User: The target is an EGF-like domain-containing protein from Amniota, and the binder is a 78-residue minibinder.

Target: MLPLFFFFFFFPSRCLCTAGWTGPDCSEDINECDSEPCLNGATCYESVKQGQFVCICPPFYTGDFCHQRFSPCELPYNPCINNSTCLAQADGNPMCICKTGYEGTYCEVNSDECISHPCQNEGLCVDGVNSYRCSCQHGFTGTLCEMEINECLSRPCKNNGTCVDLINRFICNCAPGYYGSLCEIDINECETLPCLNGGSCINRLGGYQCFCSPGFTGIVHSLPQWGGLFHGF

Starting binder: SIDSLLEMLKDDKISEDEKIEVVDILFEIVPKIEKVNPKDYFEFRKVLIEMIKKKLKKELIEKMIKLINVYNEKLIKQ

Folding the sequences together gives this model.
Amino acid sequence: MLPLFFFFFFFPSRCLCTAGWTGPDCSEDINECDSEPCLNGATCYESVKQGQFVCICPPFYTGDFCHQRFSPCELPYNPCINNSTCLAQADGNPMCICKTGYEGTYCEVNSDECISHPCQNEGLCVDGVNSYRCSCQHGFTGTLCEMEINECLSRPCKNNGTCVDLINRFICNCAPGYYGSLCEIDINECETLPCLNGGSCINRLGGYQCFCSPGFTGIVHSLPQWGGLFHGF
Amino acid sequence: SIDSLLEMLKDDKISEDEKIEVVDILFEIVPKIEKVNPKDYFEFRKVLIEMIKKKLKKELIEKMIKLINVYNEKLIKQ
Repeated sequence: MLPLFFFFFFFPSRCLCTAGWTGPDCSEDINECDSEPCLNGATCYESVKQGQFVCICPPFYTGDFCHQRFSPCELPYNPCINNSTCLAQADGNPMCICKTGYEGTYCEVNSDECISHPCQNEGLCVDGVNSYRCSCQHGFTGTLCEMEINECLSRPCKNNGTCVDLINRFICNCAPGYYGSLCEIDINECETLPCLNGGSCINRLGGYQCFCSPGFTGIVHSLPQWGGLFHGF
Repeated sequence: SIDSLLEMLKDDKISEDEKIEVVDILFEIVPKIEKVNPKDYFEFRKVLIEMIKKKLKKELIEKMIKLINVYNEKLIKQ
């Protein structure tokens, strides 16, 4: 049994219904949603304008009829940046999972680890992703440039000279009878012949000592001599 | 700007008829965007979808649905 179709003969008259109206007297409103034009489980919403409709799309569908499937994580939709991971939420919105060192809803904010000024002793902080590095000034070391390099640890001063650590250098305070930047040179005070009256000269620590020649009495006083020179860089 | 107009749509002190005028302005602005940023699209869509869930005038709801579709087409075709 075929369904009965009512074919309205449109006689040549000017009584055709305007858009959005139907029935023998044009008093019946056409519901454009009755044809189910919205796809994929969308909600059809009749327009205020006769002959029109709008579709409310479910998650992951778009287009005027909700006919296009989309992913919020595929181009051109993906809003996540800086190599973040995009996940599609159940509501059709993207969720961005940031790499370490990034933040913000779309991972657009770089977390600058240098903001806290972690490098000491005027070390240069170089920001990295989820990290920083300190480039230390000369004479400093350690992860935060917190350690002064002690050049005296190698014991560079000779002949019992005292090493004084300075920033990025050292100096030697030489024992009496020595000089040079490392106290490596022995001052032989007897080479200048300091003893009077032909007395014998003996090189002593920090000076010389004279002994009287035969026929003279007393001990000639040894002249103090500076045993070292300070050399700085 | 689009962000200012979105804030007006969210403002409960703005009447529904004024919101219709805001949406009509957005219909003029959205097609003229030179390059659509996907984040701006999703922020825009989120605002309008939340408003569509409210009991608003049928005309306003219809215009907001159509506006989302206009913005979506702009993003796809750029």

What is the site like?

Reply: It spans target strands carrying Y45, V54 and I56, and loops carrying T62, F70, Y77, P79 and Y106. The binder's third and fourth helices lie against it. All structures and effects here come from computer prediction, with nothing measured experimentally. Each variant is compared with the reference, the best design so far.

User: What does K58N/N72Q do? Binder K58 touches target Y45 and V48 and hydrogen-bonds to E46's backbone; binder N72 hydrogen-bonds to target T62 and Y77.

Reply: The predicted effect is strongly negative. No reliable binding arrangement emerges. Disturbing both ends of the fourth helix may be responsible, but the edits cannot be separated.

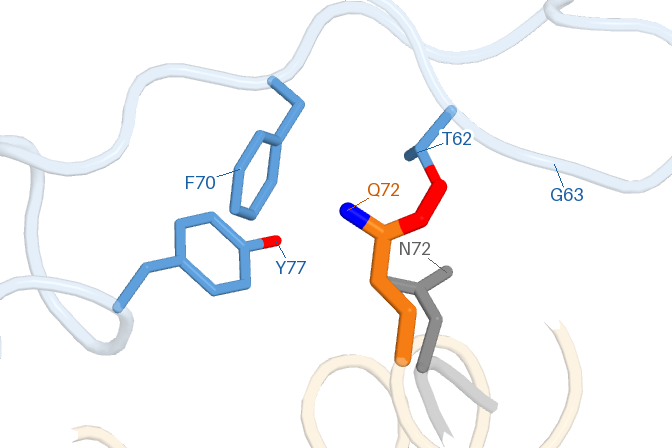
N72Q is shown near target T62 and Y77, with the old side chain gray, the new one orange and target residues blue. Only one of the repeated predictions is pictured each time, with dashes for its possible hydrogen bonds; the description keeps to bonds found in a majority of the models.

User: And E43M/N72Y? Binder E43 hydrogen-bonds to target Y106, and N72 to target T62 and Y77.

Reply: Predicted binding is essentially unchanged, so the reference stays. M43 only grazes target Y106, while Y72 hydrogen-bonds to target Q68 and Y77. Gains and losses may cancel.

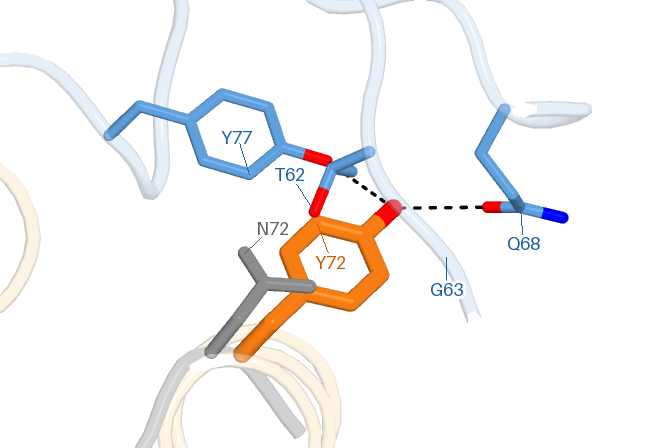
N72Y is shown with target T62, Q68 and Y77.

User: What about N72Y/E73Y? Beside N72 and its bonds, binder E73 has marginal contact with target Q68.

Reply: This variant is predicted to be deleterious. Its placement is uncertain, so contacts cannot explain why, though adjacent bulky rings may be hard to accommodate.

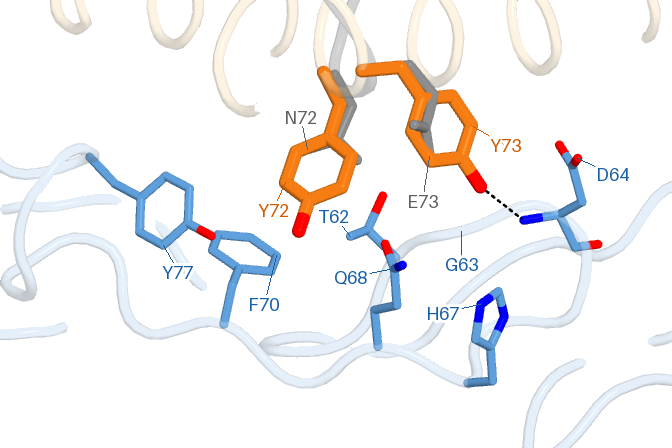
N72Y/E73Y is shown near target T62, Q68 and Y77.

User: And K46S/N72Y, pairing that edit with one at binder K46, which just brushes target N93?

Reply: Predicted binding is greatly reduced, with no dependable structure to interpret. None of these Y72 pairings improves on the starting design.

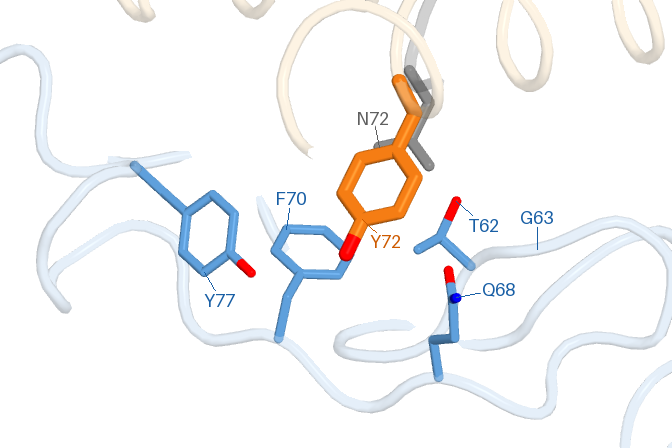
N72Y is shown among target T62, Q68, F70 and Y77.

User: How does K66R/I76K fare? Binder K66 hydrogen-bonds to target Q52 and touches V54; binder I76 rests against target Y77.

Reply: The predicted effect is positive, and this becomes the reference. R66 keeps those contacts and adds a hydrogen bond to the target's F53 backbone, while K76 bonds to target Q68. The new polar contacts plausibly outweigh binder N69's lost bond to target D64.

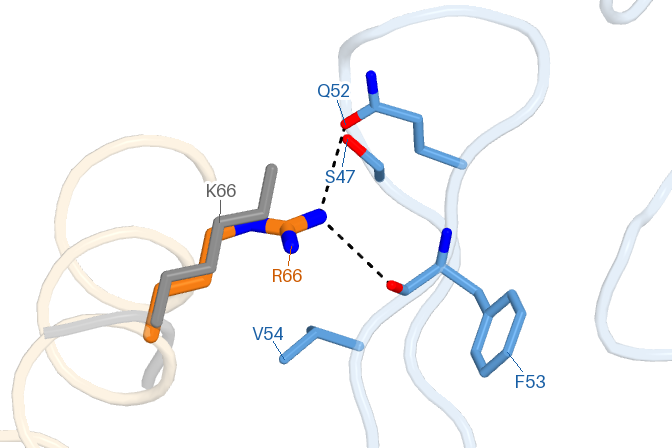
K66R is shown with target Q52, F53 and V54.

User: What about I65V/N72D? Binder I65 lies against target V54 and I56, and N72 still bonds to target T62 and Y77.

Reply: Predicted binding is improved, and both edits carry forward. V65 retains target V54. D72 touches target T62 and hydrogen-bonds to Y77, which binder K76 now also contacts. A short hydrogen-bond acceptor may suit this spot, although the smaller valine could also contribute.

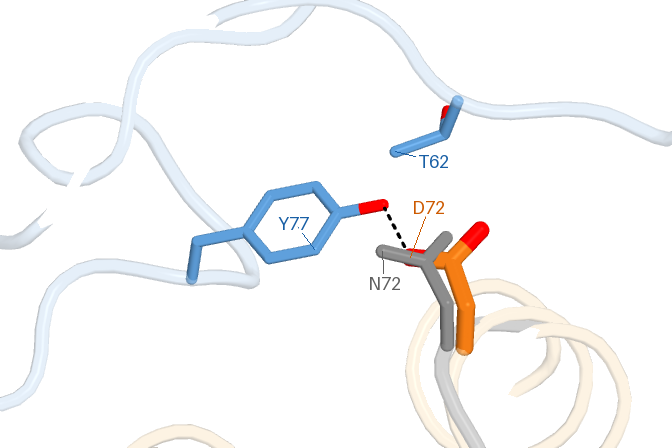
N72D is shown beside target T62 and Y77.

User: And K39R/K58L? Binder K39 touches target Y106; K58 runs along target Y45 through V48, bonding to E46's backbone.

Reply: The pair is predicted to be neutral and is not kept. R39 still meets target Y106. L58 loses the backbone bond but retains target Y45 and V48, suggesting that bond is dispensable.

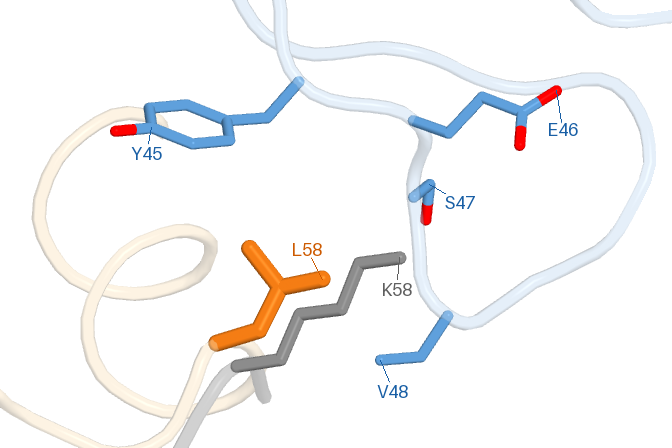
K58L is shown with target Y45, E46, S47 and V48.

User: What does I52V/L75T do? Binder loop residue I52 skims target I56, and L75 sits against target P76 and Y77.

Reply: Predicted binding is reduced. V52 settles against target I56, but T75 loses target P76, and binder D72 and K76 lose target Y77. A smaller, polar residue at 75 probably supports this loop less well than leucine.

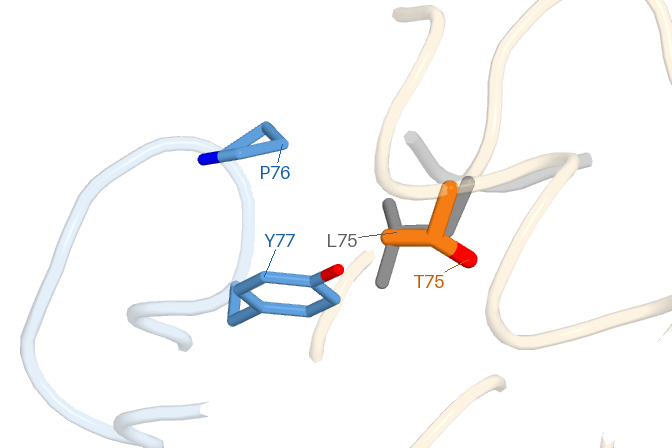
L75T is shown beside target P76 and Y77.

User: And K39R/E59D? Binder K39 contacts target Y106, while E59 hardly reaches target V48.

Reply: The predicted effect is neutral, leaving the reference in place. R39 adds contact with target P79, and D59 remains peripheral. Both edits preserve charge, which may explain the tolerance.

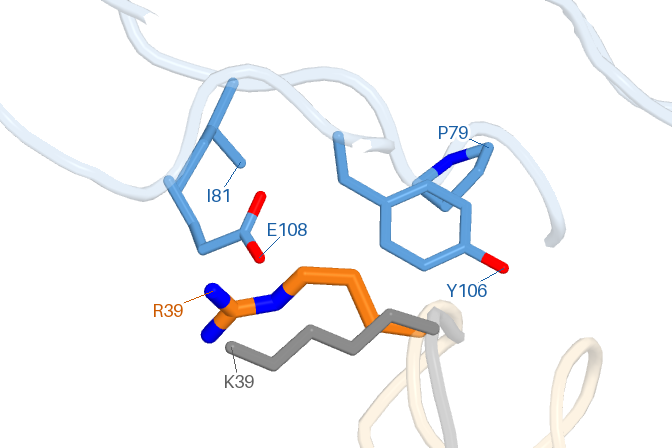
K39R is shown near target P79 and Y106.

User: How about P38K/R45F? Binder P38 nestles against target Y77, N78 and P79; R45 now only grazes target F70, G92 and N93.

Reply: This is predicted to be strongly deleterious. The binder cannot be placed reliably. A long, charged lysine may fit poorly where compact proline meets the loop, though that edit is not isolated.

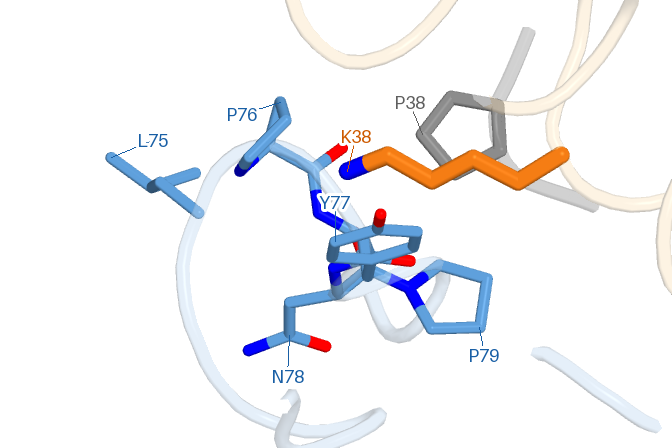
P38K, overlaid on the earlier design's pose, is shown near target Y77, N78 and P79.

User: And E62K/L75A? Binder E62 hydrogen-bonds to target S47 and V48's backbone and touches V54; binder L75 contacts target P76 and Y77.

Reply: Predicted binding is sharply reduced, and no trustworthy arrangement results. Lysine cannot accept hydrogen bonds as glutamate does, and alanine offers little nonpolar surface, so either edit could be responsible.

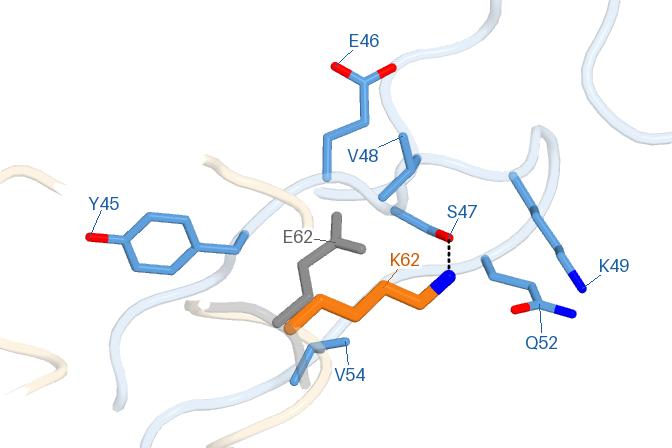
E62K is shown with target S47, V48 and V54.

User: What about R66H/D72K? Binder R66 bonds to target Q52 and touches V54; binder D72 bonds to target Y77 and touches T62.

Reply: The predicted effect is strongly negative. H66 has no consistent contact. K72 bonds to target T62 and touches Y77 without bonding to it. Binder Y41 and K58 also lose contacts, suggesting disruption across the interface.

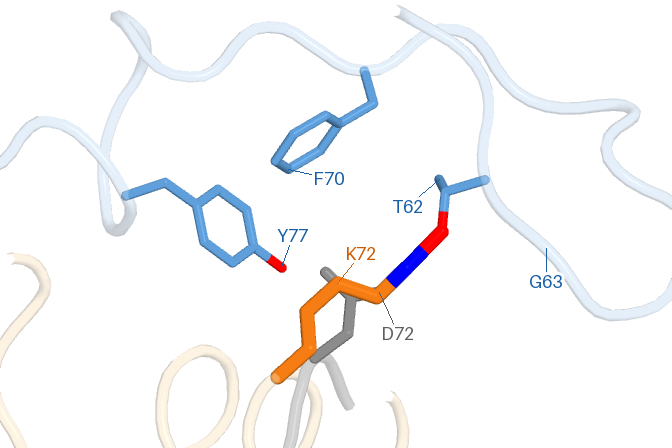
D72K is shown near target T62, F70 and Y77.

User: And R45F/K58F? Binder R45 lightly meets target F70, G92 and N93, while K58 lines target Y45 through V48.

Reply: Predicted binding is about unchanged, so neither edit is kept. F45 grazes target C57, and F58 covers lysine's stretch without the backbone bond. Tolerance of F45 here points toward P38K as the likelier problem in P38K/R45F.

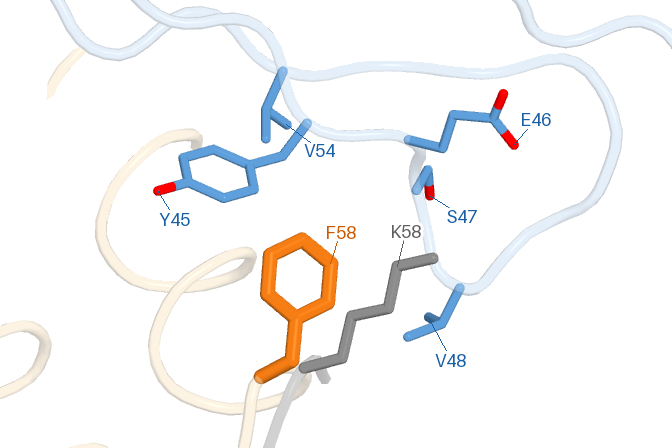
K58F is shown along target Y45, E46, S47 and V48.

User: What does Y41L/F42M do? Binder Y41 touches target Y77; F42 sits among target F70, P72, Y77, P79 and P94.

Reply: It is predicted to be deleterious. Both replacements keep those contacts, and M42 even reaches target Y106, but binder D72 and K76 lose target Y77. Aromatic rings may fit this proline-rich surface better than flexible chains do.

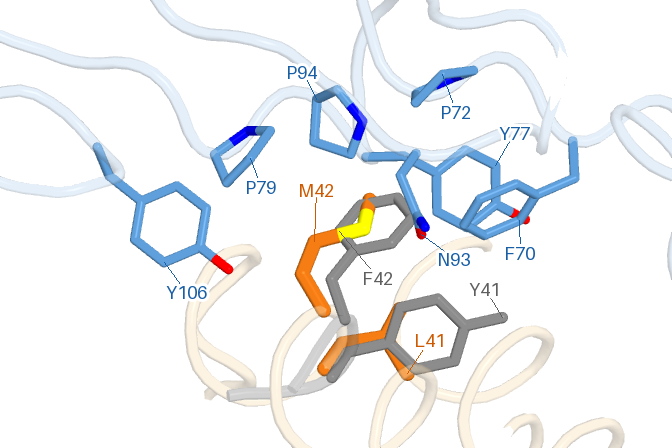
Y41L/F42M is shown with target F70, P72, Y77, P79 and P94.

User: And F42W/I52D? Binder F42 occupies that same pocket, and I52 skims target I56.

Reply: Predicted binding is improved, making this the reference. W42 contacts target F70, P72, P79 and P94 and hydrogen-bonds to Y77's backbone, while D52 has no stable target contact. Binder Y41 gains a bond to target T62, and R45 one to target Y61's backbone. Tryptophan's larger ring and NH donor offer a plausible explanation, but D52 may contribute.

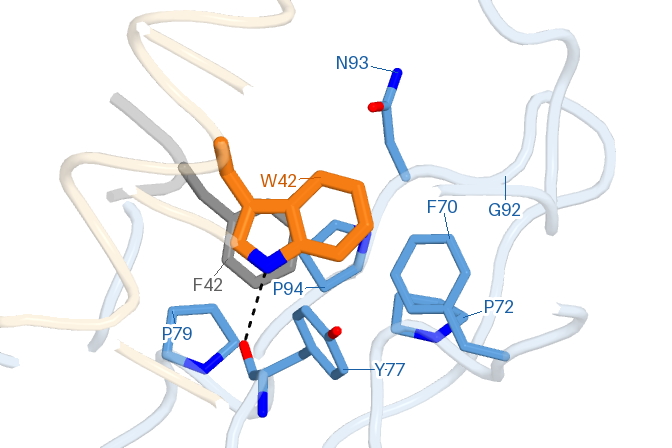
F42W is shown among target F70, P72, Y77, P79 and P94.

User: How about I33M/I49P? Neither binder residue, I33 in a loop or I49 in the third helix, consistently touches the target.

Reply: The predicted effect is neutral, and the reference stands. Neither replacement makes lasting contact, which may explain it, although proline can distort a helix and binder R45 and K46 gain some contacts.

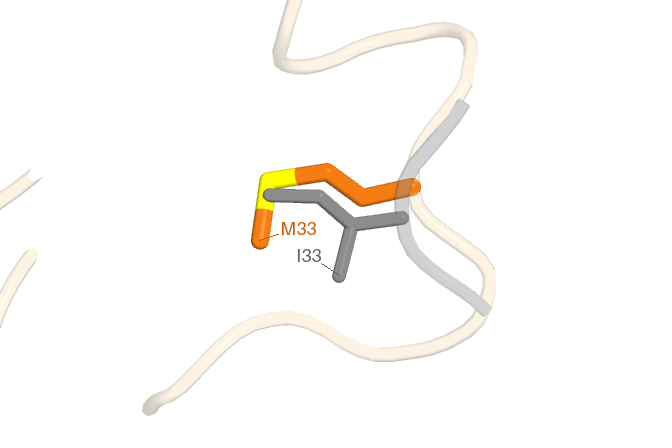
I33M is shown with no target residue close enough to draw.

User: Which design is best overall?

Reply: The one carrying F42W/I52D/I65V/R66 in place of K66, together with N72D/I76K; in full, F42W/I52D/I65V/K66R/N72D/I76K. Its predicted binding is greatly improved over the start, and its interface is modelled with confidence.

Final binder: SIDSLLEMLKDDKISEDEKIEVVDILFEIVPKIEKVNPKDYWEFRKVLIEMDKKKLKKELIEKMVRLINVYDEKLKKQ

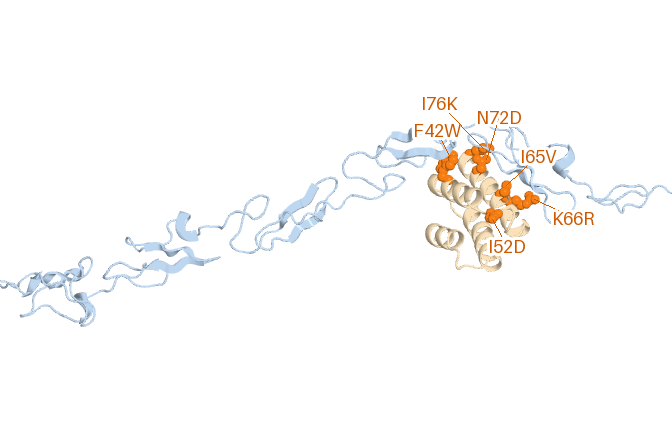
The final complex is shown with the target pale blue, the binder pale orange and side chains differing from the start as orange spheres.

User: What does this target want from a binder?

Reply: Because the edits come in pairs, individual preferences are inferences. On the binder's third helix, the predictions favor compact P38 against the target's Y77 loop, aromatic Y41, and tryptophan at 42 in the proline-rich pocket.

On the fourth helix, they favor E62 bonding to target S47 and V48, a nonpolar residue such as V65 against target V54, and R66 reaching target Q52. Further along, they favor short, acidic D72 at target T62 and Y77, hydrophobic L75 against target P76, and K76 near target Q68.

Binder position 39 tolerates arginine, and 58 tolerates leucine or phenylalanine. The predictions argue against lysine at 38, 62 or 72, shrinking L75, and removing the rings at 41 and 42 together.